# An antibody Fv against early nodulin-like protein 7

The target is the phytocyanin domain of Arabidopsis thaliana early nodulin-like protein 7.

Target sequence: RDFKVGDEFGWRVPLQNDSAVYSHWASSNRFHIGDSLSFVYDKDSVMEVDKWGFYHCNGSDPITAFDNGNSTFDLDRPGLFYFISGSNQHCTSGQRLIVEVMH

Starting Fv, with VH and VL each numbered sequentially: VH: QVQLVQSGAEVKKPGASVKVSCKAFGYTSLYYDIHWVRQAPGQGLEWVGWIDIKEGDTRYAQKFQGRVTMTRDTSISTAYMELSRLRSDDTAVYYCARHEELNPNLAFEYWGQGTMVTVSS VL: DIQMTQSPSSVSASVGDRVTIACQASQSIYNALNWYQQRPGKAPQLLIYKASSLQSGVPSRFSGSGSGTDFTLTINSLQPEDFATYYCQQFYGNGITFGGGTKLEIK

Predicted starting complex, target first:
Amino acid sequence: RDFKVGDEFGWRVPLQNDSAVYSHWASSNRFHIGDSLSFVYDKDSVMEVDKWGFYHCNGSDPITAFDNGNSTFDLDRPGLFYFISGSNQHCTSGQRLIVEVMH
Amino acid sequence: QVQLVQSGAEVKKPGASVKVSCKAFGYTSLYYDIHWVRQAPGQGLEWVGWIDIKEGDTRYAQKFQGRVTMTRDTSISTAYMELSRLRSDDTAVYYCARHEELNPNLAFEYWGQGTMVTVSS
Amino acid sequence: DIQMTQSPSSVSASVGDRVTIACQASQSIYNALNWYQQRPGKAPQLLIYKASSLQSGVPSRFSGSGSGTDFTLTINSLQPEDFATYYCQQFYGNGITFGGGTKLEIK
């Protein structure tokens, strides 16, 4: 199954009154091996990073990075996947995502 | 609900090693990290490093590289910090602190009671 | 390495006073800053996360503000239990750094 991250909100800087929008989105969905995530955005980027890169909003050594406006990531293993905006300001403002993929 | 309980105080001589334990109670998820933070008498807080409980990955503050080892045993919900080649300036209270992996802020909501390690000749 | 400078190192105040504690980062950390309270002989306790978000169970007389390099913890109408040492902590850079602490003492 393919999930559009943030549904209609898409991938952008969260609203001030909903800075946890991506955590809420992730918790309302159930992810399995073979699913995919689609990030839709304008004038931004998305990076898959390791755990350290996620908490520190550090995109200097991403696992995978896109800035093409519509990016798809395959969920090919169980466990946690970490995603950030490549913009430090956007990431620290809450534009980042953790998903748990079930065994 | 989450509670961290640390091992008791230790008195060591310079050059020895110490191993402090931190046992978690209340919640059984493996999606958390344990950070170690120390405080010398009358001094501030100093981060030592962290361990990912599920994967066992570690990162240490540069000051402790080569002298600290962090491990865990998930079967008993316990994290460990071992500090080797002890010096008198390693005398401190050593705290473990828990960070929930799904929390994007590296904020430490739960702390152990602290373990006093005294290094004296 | 991101250095965190707290000021003042100590302050004397009376119950009911308003106190402001400052924390300055050596470079921008955006809003990646937490505040802790440590009472004598106790482990630290989280007060504020992400610069201005109040931790659950923390009294509303505590507030945090700031972004970038300059951050402030404010305590309105001090209570007897607020006499403690306060630490800021950054989590933006590589690793974690605490400020040197501010000891709040009764006058």

All structures and binding changes here are computed predictions, not measurements.

## The CDR loops

Q: What is the binding verdict on VH Leu102Phe with VL Phe91Val/Tyr92Phe?

A: Favorable: predicted binding is much stronger, and this candidate becomes the template for further mutations. VH Leu102 touches target Ile98, whereas the broader phenylalanine also covers Leu80 and Glu100. VL Val91 keeps a backbone hydrogen bond to target His56, and VL Phe92 gives up tyrosine's hydrogen bonds but still rests on target Asn88 and Thr92. Extra nonpolar burial may help, though no single mutation can take the credit.

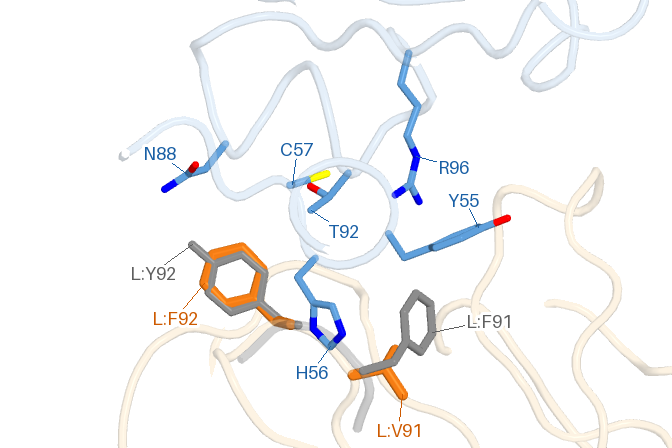
VL Phe91Val/Tyr92Phe near target His56, Asn88 and Thr92, with old side chains gray, new ones orange and target residues blue. Dashes in these pictures mark polar contacts in a single prediction; only those that persist from model to model count as bonds in the text.

Q: Following VH Tyr31Arg/Lys54Arg, how does the candidate compare with the template?

A: It is predicted to bind better and becomes the template. VH Arg31 trades tyrosine's packing on target Leu80 and hydrogen bond to target Glu100 for a salt bridge with that glutamate. VH Arg54 grazes both residues, where lysine has no stable contact. Pairing the target's negative charge probably helps.

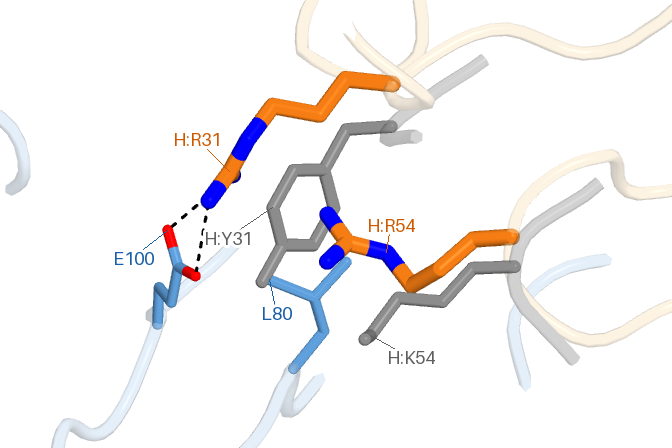
VH Tyr31Arg/Lys54Arg with target Leu80 and Glu100.

Q: Does VL Tyr30Asn/Asn31Ser hold onto the target as well as the template?

A: No, its predicted hold is far weaker, so the template stays. VL Tyr30 lies across target Asn88, Gln89 and Thr92, while asparagine offers only a hydrogen bond to Asn88. The shorter VL Ser31 loses a hydrogen bond to the target's Thr92 backbone. This patch seems to need breadth and reach.

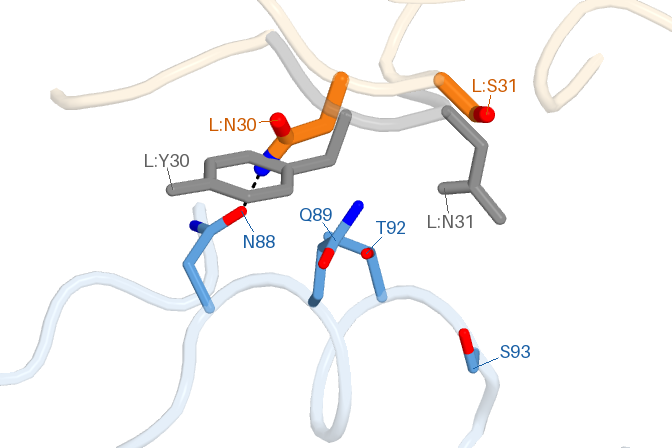
VL Tyr30Asn/Asn31Ser with target Asn88, Gln89 and Thr92.

## Around target Arg96 and Lys51

Q: After VH Asn105Asp with VL Ile96Thr, does the Fv bind more or less avidly?

A: More avidly, by prediction, and both mutations join the template. VH Asn105 only brushes target Arg96, but aspartate, similar in size and negatively charged, forms a salt bridge. VL Thr96 drops a faint contact with target His56, and VH Arg54 now pairs with target Glu100. The new charge pairs are the likeliest explanation.

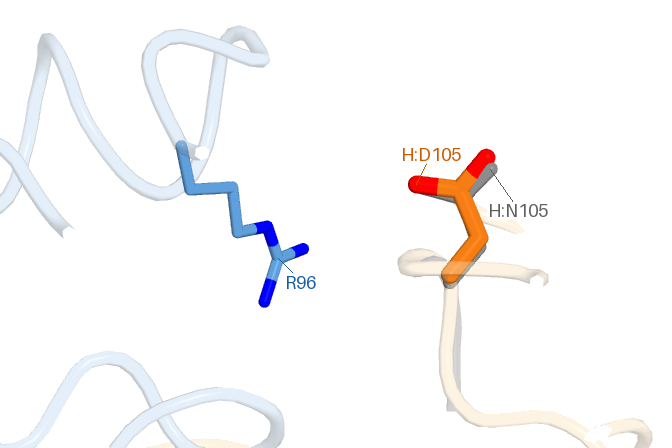
VH Asn105Asp with target Arg96.

Q: What is the verdict on VH Asp33Asn/Ala107Tyr?

A: Indifferent: predicted binding hardly changes, and the template stays. At VH 33, a salt bridge with target Lys51 gives way to hydrogen bonds with Lys51 and Tyr55, perhaps an even trade. Neither residue at VH 107 steadily touches the target.

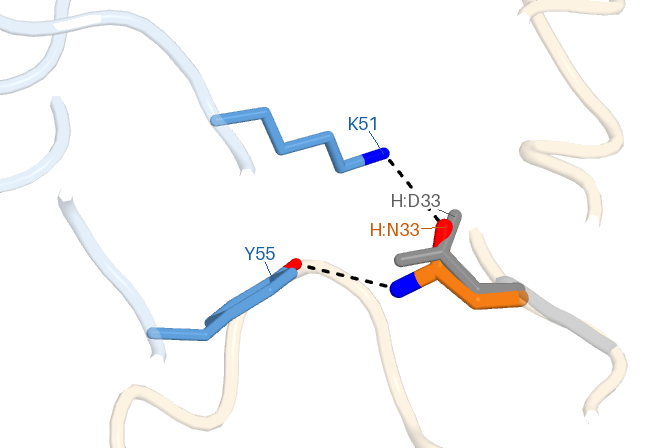
VH Asp33Asn with target Lys51 and Tyr55.

Q: Following VH Glu100Trp/Glu101Gln, how does binding compare?

A: It is predicted to be worse, and the pair is dropped. VH Gln101 keeps the backbone hydrogen bond to target Tyr55 but loses glutamate's salt bridge with Lys51 and its packing against Lys51 and Leu80. VH Trp100 loses a marginal contact with target Tyr55. The missing charge at VH 101 is a plausible cause.

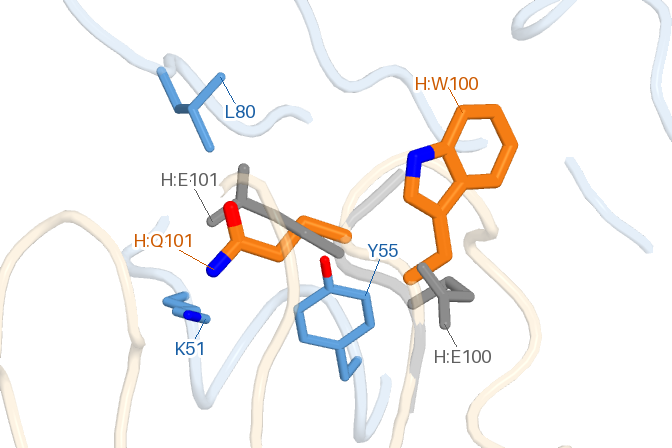
VH Glu100Trp/Glu101Gln with target Lys51, Tyr55 and Leu80.

## CDR-H2 and CDR-L3

Q: Does VH Arg54Tyr with VL Val91Phe hold on as well as the template?

A: No, its modelled hold is far weaker, and the template stands. VH Tyr54 loses arginine's packing on target Leu80 and salt bridge with target Glu100. VL Phe91 presses on target His56, which valine only skims, while VH Trp47 and Arg59 lose contacts with target Trp52 and Asp50, respectively.

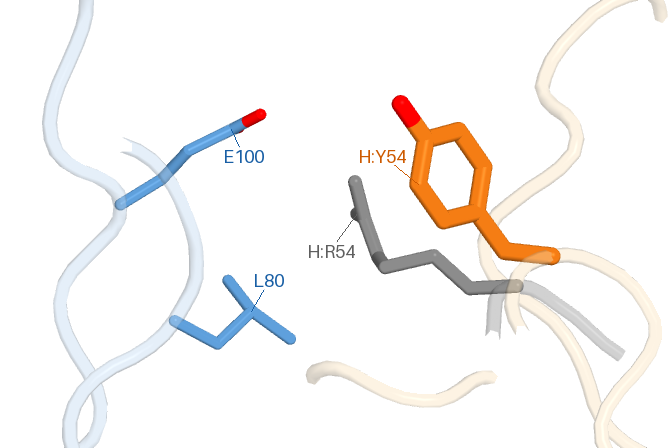
VH Arg54Tyr with target Leu80 and Glu100.

Q: After VH Arg54Lys with VL Val91Phe, is binding more or less avid?

A: Much less avid, by prediction, so neither is kept. VH Lys54 retains the charge but loses arginine's contacts. VL Phe91 now leans on target Trp52, and the same VH Trp47 and Arg59 contacts disappear. A bulky VL 91 may shift the Fv, although both candidates also lack VH Arg54.

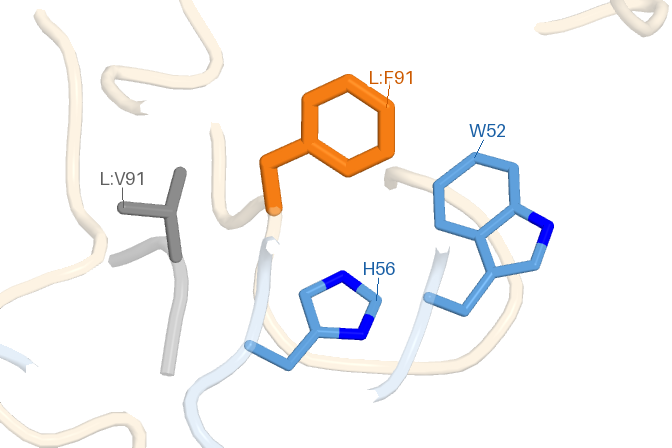
VL Val91Phe with target Trp52 and His56.

Q: What is the verdict on VH Asp33Val/Arg54Tyr with VL Phe92Tyr?

A: Unfavorable: predicted binding is much weaker, and the template stays. No reliable pose emerges, so the new contacts are unknown. The mutations remove charged partners of target Lys51 and Glu100 and add a hydroxyl to the ring beside target Cys57, Asn88 and Thr92. Any of these could contribute.

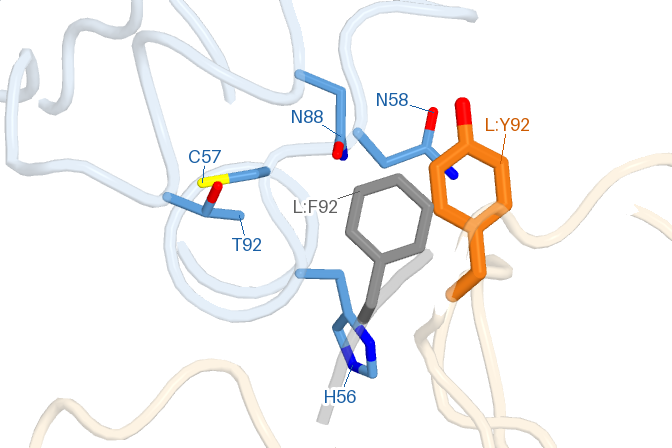
VL Phe92Tyr with target His56, Cys57, Asn88 and Thr92.

## Around target Tyr55, His56 and Thr92

Q: Following VH Pro104Gln with VL Gly93Thr, how does the candidate compare?

A: It is predicted to bind worse and is set aside. VH Gln104 preserves proline's contacts with target Phe54 and Arg96 and adds a hydrogen bond to the Ser19 backbone. VL Thr93 still bonds to target His56 but loses glycine's backbone bond to Asn58. Proline's rigidity or glycine's flexibility may matter for loop shape.

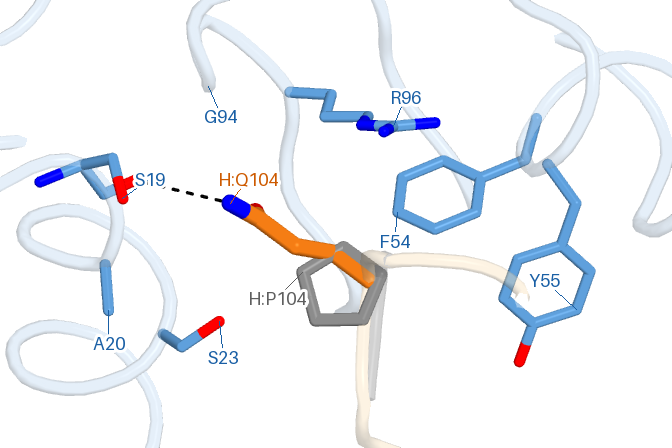
VH Pro104Gln with target Ser19, Phe54 and Arg96.

Q: Does VL Asn31Ser/Val91Leu hold on as well as the template?

A: No, its predicted hold is far weaker, and it is discarded. VL Ser31 again lets go of target Thr92. VL Leu91 engages target His56 more closely than valine, but VH Glu101 loses its salt bridge with target Lys51. Extra bulk at VL 91 may again disturb contacts elsewhere.

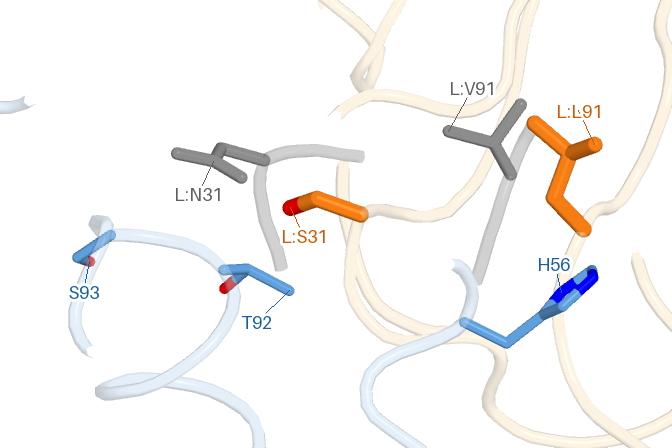
VL Asn31Ser/Val91Leu with target His56, Thr92 and Ser93.

Q: After VH Arg31Tyr/Tyr32Asp with VL Phe92Tyr, is binding more or less avid?

A: Much less avid in the prediction, so the template remains. VH 31 keeps only a hydrogen bond to target Glu100, and VH Arg54 loses its salt bridge too, ending up near the like charge of target Lys51. VL Tyr92 regains hydrogen bonds but loses packing on target Cys57 and Asn88. VH 32 has no stable contact either way. Poorer charge pairing probably contributes.

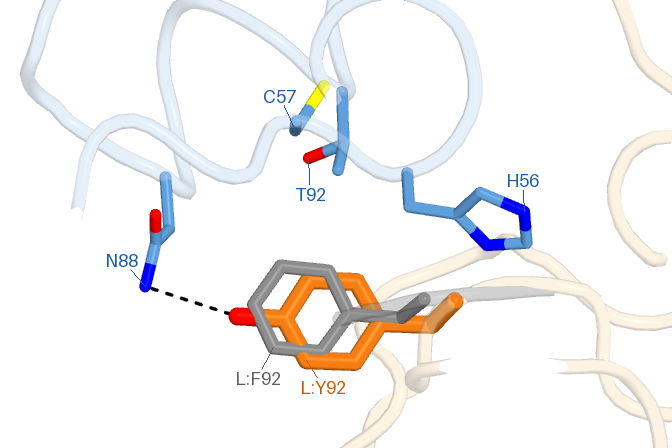
VL Phe92Tyr with target His56, Cys57, Asn88 and Thr92.

Q: What is the verdict on VH Leu106Trp with VL Tyr30Ser?

A: Unfavorable: computed binding is much weaker, and neither is adopted. VH Trp106 adds target Trp52 to leucine's contacts with Tyr55 and His56, but VH Glu101 loses its backbone bond to Tyr55. VL Ser30 merely grazes target Thr92, abandoning tyrosine's broad packing. Crowding by tryptophan or the missing tyrosine ring could be responsible.

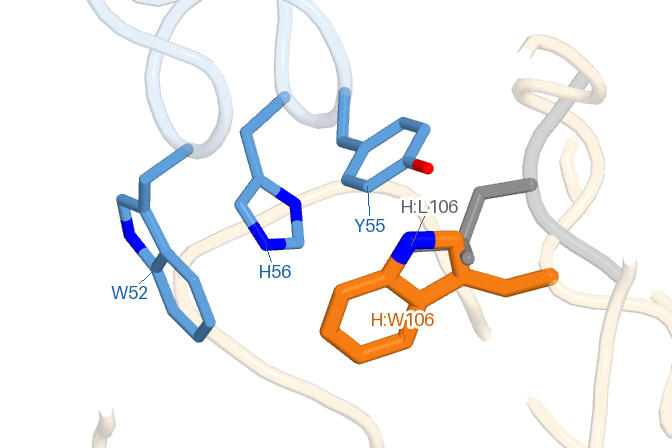
VH Leu106Trp with target Trp52, Tyr55 and His56.

Q: Following VH Arg54Asn/Leu106Met, how does binding compare?

A: It is predicted to be worse, leaving the template unchanged. Methionine, like leucine, sits against target Tyr55 and His56. The short, neutral VH Asn54 loses target Leu80 and Glu100, and the salt bridge from VH Asp105 to target Arg96 also goes. Those losses seem the likely cost.

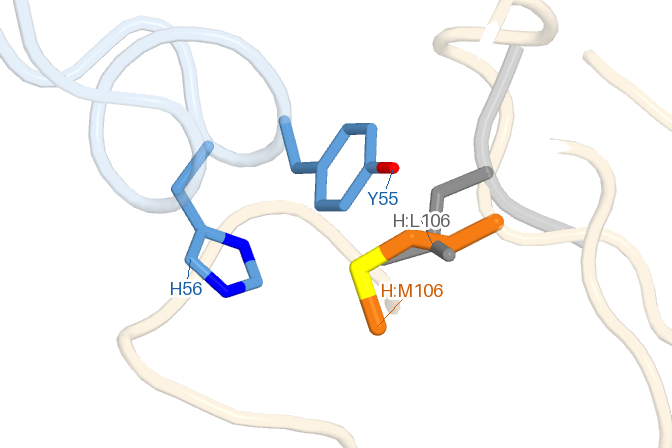
VH Leu106Met with target Tyr55 and His56.

Q: Does VH Leu106Lys with VL Phe92His hold on as well as the template?

A: No, its predicted hold is far weaker, and the template stays. The pose is too uncertain to read contacts from. Charged lysine and polar histidine may be poor replacements for nonpolar side chains that rest on target Tyr55 and His56, and on Cys57, Asn88 and Thr92, respectively.

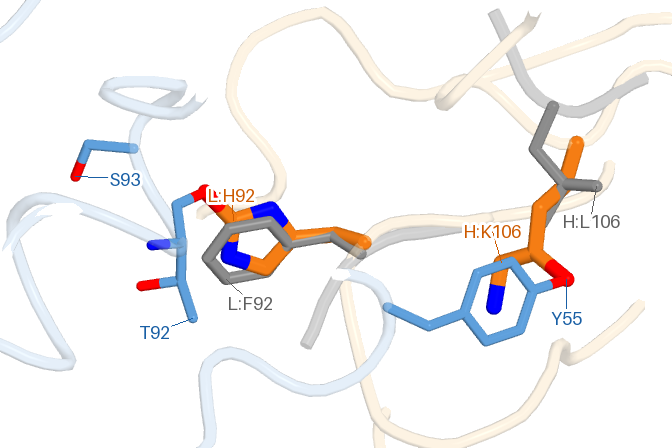
VH Leu106Lys and VL Phe92His with target Tyr55, Thr92 and Ser93, the old binder overlaid on the new pose.

## The whole interface

The best design carries VH Tyr31Arg/Lys54Arg/Leu102Phe/Asn105Asp and VL Phe91Val/Tyr92Phe/Ile96Thr. Its interface is confidently modelled, and it is predicted to bind far better than the starting Fv.

Final sequence: VH: QVQLVQSGAEVKKPGASVKVSCKAFGYTSLRYDIHWVRQAPGQGLEWVGWIDIREGDTRYAQKFQGRVTMTRDTSISTAYMELSRLRSDDTAVYYCARHEEFNPDLAFEYWGQGTMVTVSS VL: DIQMTQSPSSVSASVGDRVTIACQASQSIYNALNWYQQRPGKAPQLLIYKASSLQSGVPSRFSGSGSGTDFTLTINSLQPEDFATYYCQQVFGNGTTFGGGTKLEIK

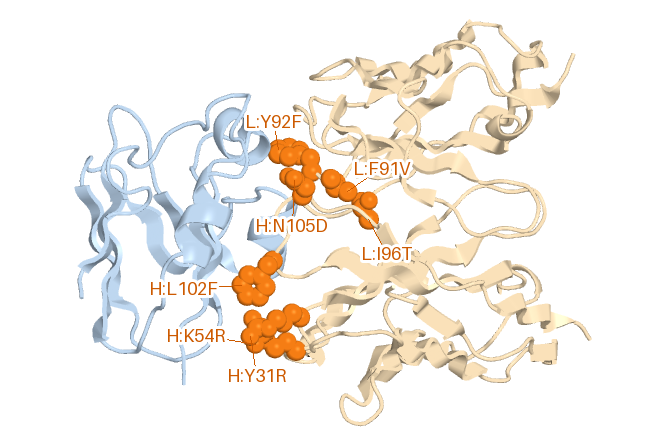
The final complex, with the target pale blue, the binder pale orange and side chains that differ from the start as orange spheres.

Because mutations always come in groups, preferences at single positions are inferences. The predictions favor matched charges: arginines at VH 31 and 54 for target Glu100, aspartate at VH 105 for target Arg96, and acidic VH Asp52 and Glu101 for target Lys51. VH Asp33 also meets that lysine, though asparagine appears tolerable.

They also favor broad packing: VH Phe102 on target Leu80 and Ile98, VH Leu106 on target Tyr55 and His56, and aromatic VL Tyr30 and Phe92 on target Asn88 and Thr92, with VL Asn31 hydrogen bonding alongside. VH Trp47 and Trp50 cover target Trp52 but are untested.

The predictions argue against removing VH Arg54, neutralizing VH Glu101, shrinking VL 30 or 31, enlarging VL Val91, making VH 106 or VL 92 more polar, and replacing VH Pro104 and VL Gly93 together.